A lone aspartate sat among the largely nonpolar helical residues of the binding site on the SIS domain of KpsF, an arabinose 5-phosphate isomerase from Escherichia coli O6:H1. The starting design was a 64-residue minibinder with two helices joined by a loop. All structures and binding effects were predicted by computation, not measured in a laboratory.

Target sequence: VLNLIMNCKGHVILSGMGKSGHVGRKISATLASTGTPSFFIHPAEAFHGDLGMITPYDLLILISASGETDEILKLVPSLKNFGNRIIAITNNGNSTLAKNADAVLELHMANETCPNNLAPTTSTTLTMAIGDALAIAMIHQRKF

Starting binder: MTREELLEEMEFDLEREARQKIEEKAEANGGNDITDEDVFEVVDIVQELYLEYVERLREIDAQQ

Folding the sequences together gives this model.
Amino acid sequence: VLNLIMNCKGHVILSGMGKSGHVGRKISATLASTGTPSFFIHPAEAFHGDLGMITPYDLLILISASGETDEILKLVPSLKNFGNRIIAITNNGNSTLAKNADAVLELHMANETCPNNLAPTTSTTLTMAIGDALAIAMIHQRKF
Amino acid sequence: MTREELLEEMEFDLEREARQKIEEKAEANGGNDITDEDVFEVVDIVQELYLEYVERLREIDAQQ
Repeated sequence: VLNLIMNCKGHVILSGMGKSGHVGRKISATLASTGTPSFFIHPAEAFHGDLGMITPYDLLILISASGETDEILKLVPSLKNFGNRIIAITNNGNSTLAKNADAVLELHMANETCPNNLAPTTSTTLTMAIGDALAIAMIHQRKF
Repeated sequence: MTREELLEEMEFDLEREARQKIEEKAEANGGNDITDEDVFEVVDIVQELYLEYVERLREIDAQQ
């Protein structure tokens, strides 16, 4: 995970649907504000022609709790064909997304490990905190 | 404590714990780079704290 981010010559691009999209936007903002060039692209916008904003030098961080979100999976063939590296953030390290990623950050979000399904804000809070840890790790790797 | 207050406390505590633990790894490495294993250890610690908050939220919800 960190090696991919450190070796990225372009932007770190976050994407996700619904609440994962909200988290992706927050993580990209945190990375950008801490010295890692980053932005968010909505999966539907990417699929409908905004792939031109993605260069071969960019790293994709794709967020899907199930790892089976159709809109995210539709991006994967094009990204792999262009040679982009992919980090998956998912609850399921055996999911389709995880199997196609270059690195996997497996989290235990409230859906699978918390059978009572608490409000969606708990899983986004966990993922955002982990995104901040990555940003701080990048600060130290860049020796700020 | 209300559900909303507990969620706000969780947000603050998770963010602080993530920052503190990753910074502790950076200092403990003695100038070596932070590794993916270090990140995964921090993830485990933060997830344990997260699950504690989830249990507290379940207790509040069960009282209503």

## Trial 1: positions 15 and 50

With E15->R and Y50->N, predicted binding held steady versus the starting design, which remained the running best. Arginine replaced a like-charge pairing with target D132 by a salt bridge. Asparagine, however, lost the tyrosine's hydrogen bond to the target A110 backbone and its packing against A110, T122 and S123. A gain and a loss may have cancelled.

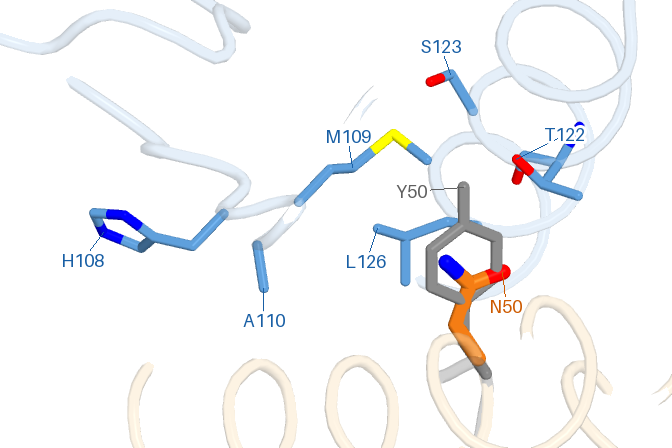
Y50->N is shown near target A110, T122, S123 and L126, with the old side chain gray, the new one orange and target residues blue. These views use one predicted model apiece and draw its polar contacts as dashes; the discussion ignores those that don't recur across predictions.

## Trial 2: positions 15, 26 and 58

Edited by E15->I, A26->H and R58->I, the binder was predicted to bind about as strongly, and the edits were not kept. Binder I15 lay against target A129, removing the charge conflict with D132. Binder H26 met target H140 as alanine had, while I58 only grazed target L118, where arginine had packed. Looser packing may have offset the relief of repulsion.

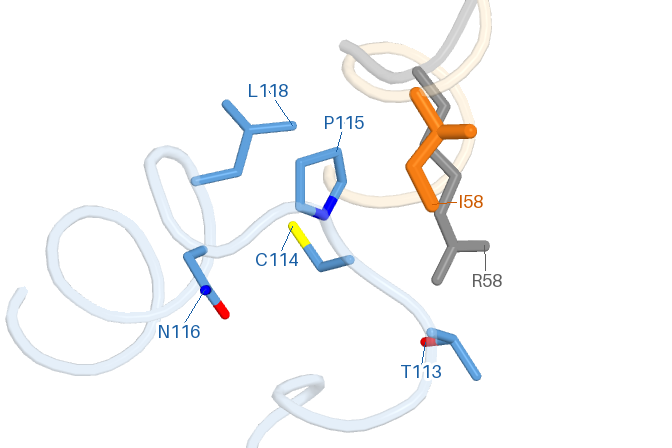
R58->I is shown near target T113, C114, P115 and L118.

## Trial 3: position 34

When I34->V was applied, modelled binding persisted essentially unchanged, and isoleucine stayed. This loop residue lost contact with target H140 but retained L2, A137 and a backbone hydrogen bond to Q141, which apparently sufficed here.

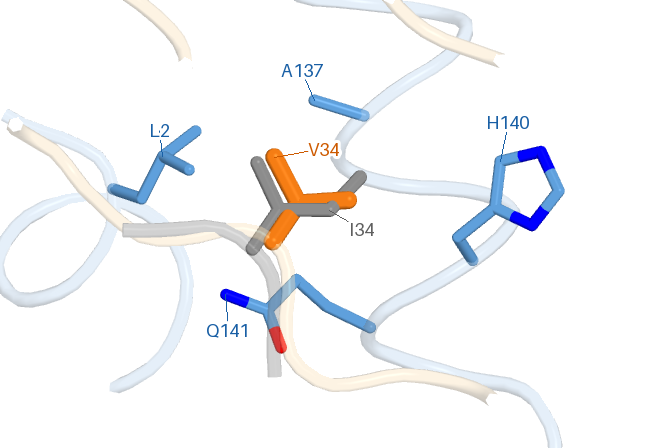
I34->V is shown with target L2, A137, H140 and Q141.

## Trial 4: positions 7, 33 and 36

With L7->E, D33->P and D36->E, predicted binding improved greatly, giving a new running best. In helix 2, binder D36 had hydrogen-bonded to the backbone of target V1 and L2; the longer glutamate also reached N3 and packed along this stretch. In helix 1, E7 hydrogen-bonded to target T121, which leucine had scarcely reached. Proline gave up most contact with target Q141 but may have stiffened the loop. No single edit could be credited.

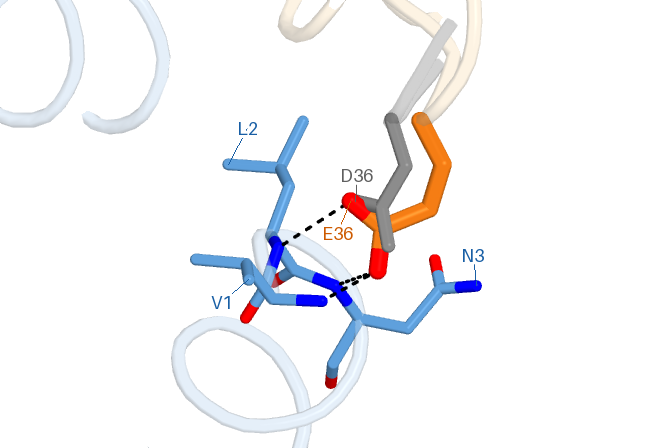
D36->E is shown beside target V1, L2 and N3.

## Trial 5: position 36

Edited by E36->L, the binder was predicted to bind far less strongly, so glutamate stayed. Leucine settled against target L4, I5 and I87, abandoning the hydrogen bonds to V1, L2 and N3. Backbone amides pair well with a carboxylate, and nonpolar packing was apparently a poor substitute.

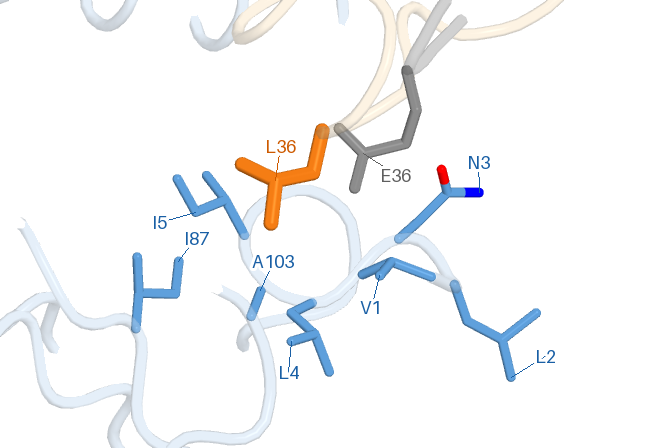
E36->L is shown with target V1 through I5 and I87.

## Trial 6: positions 34, 46 and 47

When I34->V, V46->I and Q47->N were applied, computed affinity was little changed, and none was retained. Valine lost target L2 and A137 but kept its backbone bond to Q141. Binder I46 still met target I130, and N47 lost target L107 while preserving the hydrogen bond to the H108 backbone. These conservative edits may have left enough of each interaction intact.

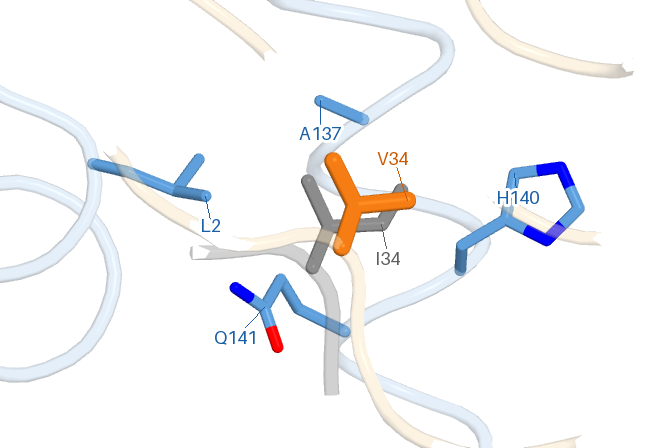
I34->V is shown among target L2, A137, H140 and Q141.

## Trial 7: positions 14 and 50

With L14->I and Y50->W, predicted binding held steady, and the running best stood. Isoleucine rested on target T125 as leucine had. Tryptophan lost the hydrogen bond and packing with target A110 but reached H108, L118 and S123, suggesting an even exchange.

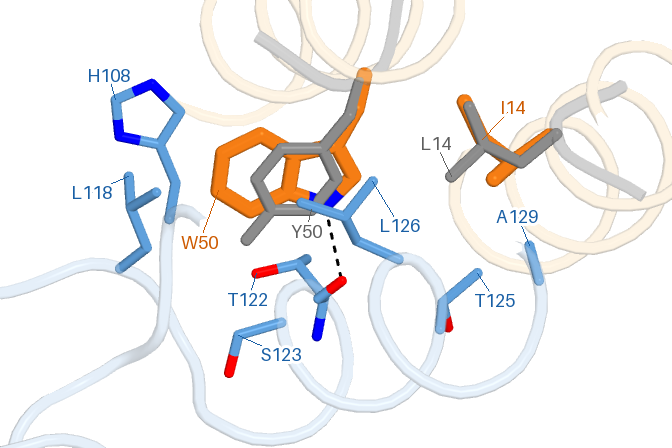
Y50->W and L14->I are shown with target H108, L118, T122, T125 and L126.

## Trial 8: position 39

Edited by V39->F, the binder was predicted to bind more strongly and became the running best. Valine in helix 2 had touched only target L2, whereas phenylalanine also reached A133 and L134. The ring probably filled spare hydrophobic space, outweighing the loss of binder E23's contacts with target I136 and H140.

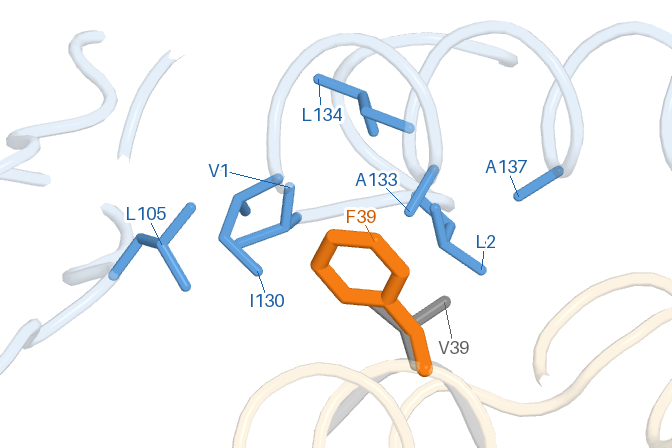
V39->F is shown with target L2, A133 and L134.

## Trial 9: position 3

When R3->W was applied, modelled binding stayed about the same, and arginine was kept. Arginine had only skirted target L118 and A119, while tryptophan lay against N117, A119 and T122. The contacts did not explain why this added packing brought no benefit.

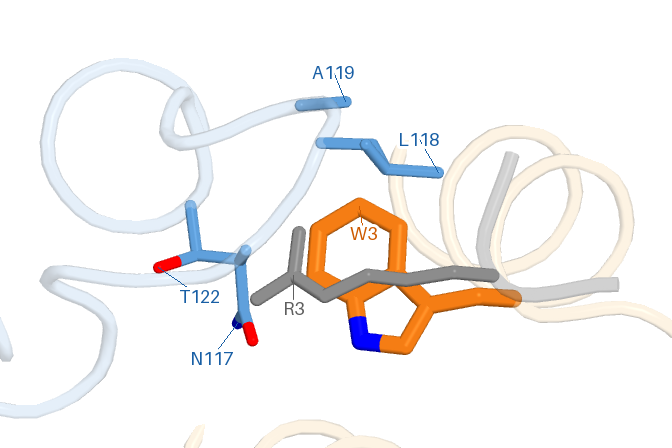
R3->W is shown near target N117, L118, A119 and T122.

## Trial 10: position 34

With I34->V, now alongside binder F39, predicted binding deteriorated slightly, and the edit was dropped. The backbone bond to target Q141 survived, but packing against L2, A137 and H140 disappeared. Valine had kept part of this packing in trials 3 and 6, so its shorter reach was probably marginal.

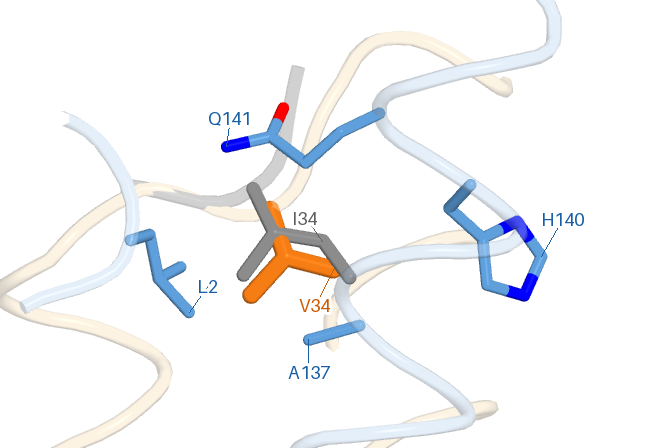
I34->V is shown beside target L2, A137, H140 and Q141.

## Trial 11: positions 31 and 32

Edited by G31->I and N32->S, the binder was predicted to bind slightly more strongly, and both edits entered the running best. Both original loop residues had merely brushed target F144. Isoleucine did likewise, while serine made a backbone hydrogen bond to target H140. A small adjustment of the loop, from either edit, may have helped.

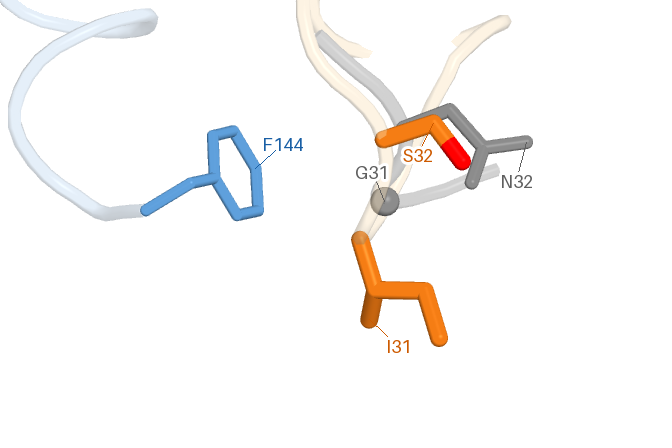
N32->S and G31->I are shown near target F144.

## Trial 12: position 33

When P33->Y was applied, modelled binding weakened, and proline stayed. Tyrosine kept proline's contact with target F144 and added Q141, but target H140 lost its hydrogen bond with binder S32 and its packing with binder I34. Proline may have held the loop in a shape that supported those neighbours.

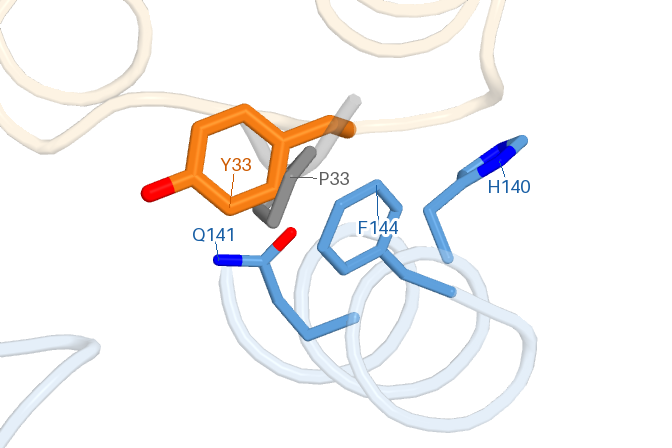
P33->Y is shown with target H140, Q141 and F144.

## Trial 13: positions 3, 10 and 46

With R3->W, M10->T and V46->Q, predicted binding deteriorated sharply, and all were discarded. Tryptophan gained packing against target C114 and L118, but threonine gave up nearly all of methionine's contact with target T122 and T125. Glutamine placed a polar side chain against nonpolar target I130. Because R3->W alone had been neutral, the other edits were the likelier causes, though neither was isolated.

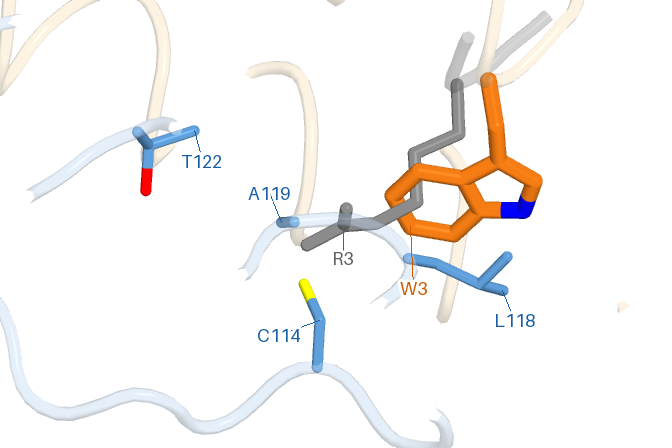
R3->W is shown with target C114, L118, A119 and T122.

## Trial 14: position 54

Edited by V54->L, the binder was predicted to bind about as strongly, and valine stayed. Leucine met target A110 as valine had, while binder Y50 lost its packing there. The extra bulk found no new partner.

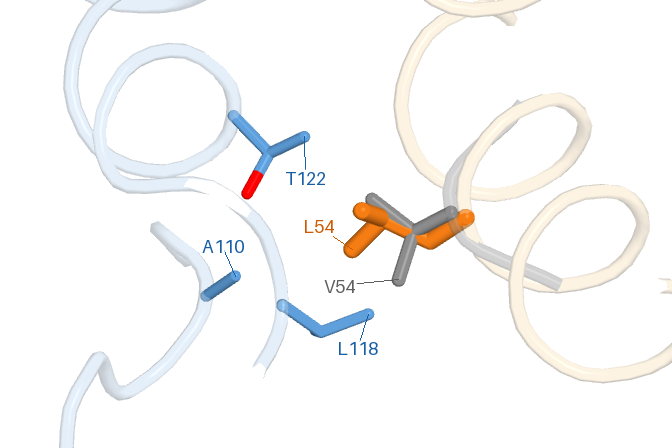
V54->L is shown near target A110, L118 and T122.

## Overall best design

The design from trial 11 was the overall best and was predicted to bind far better than the start. It carried L7->E, G31->I, N32->S, D33->P, D36->E and V39->F.

Final binder: MTREELEEEMEFDLEREARQKIEEKAEANGISPITEEDFFEVVDIVQELYLEYVERLREIDAQQ

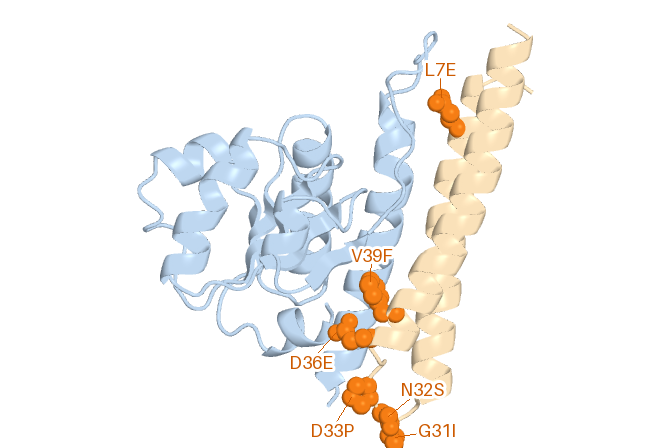
The final complex is shown with the target pale blue, the binder pale orange and side chains that differ from the start as orange spheres.

## What the predictions favored

The predictions most clearly favored glutamate at binder position 36, against the target's N-terminal backbone, and a large hydrophobic side chain at 39, against target L2, A133 and L134. In the binder loop, they favored proline at 33 and, slightly, isoleucine at 34 and the pairing of I31 with S32. Evidence from combined edits was consistent with a hydrogen-bonding residue at binder position 7, a long nonpolar one at 10 and a nonpolar one at 46.

Removing the charge conflict with target D132 gave no net predicted gain in the combinations tried, nor did added bulk at binder positions 3, 50 or 54. The predictions argued for avoiding leucine at 36, tyrosine at 33, and the combination of a short polar residue at 10 with a polar one at 46.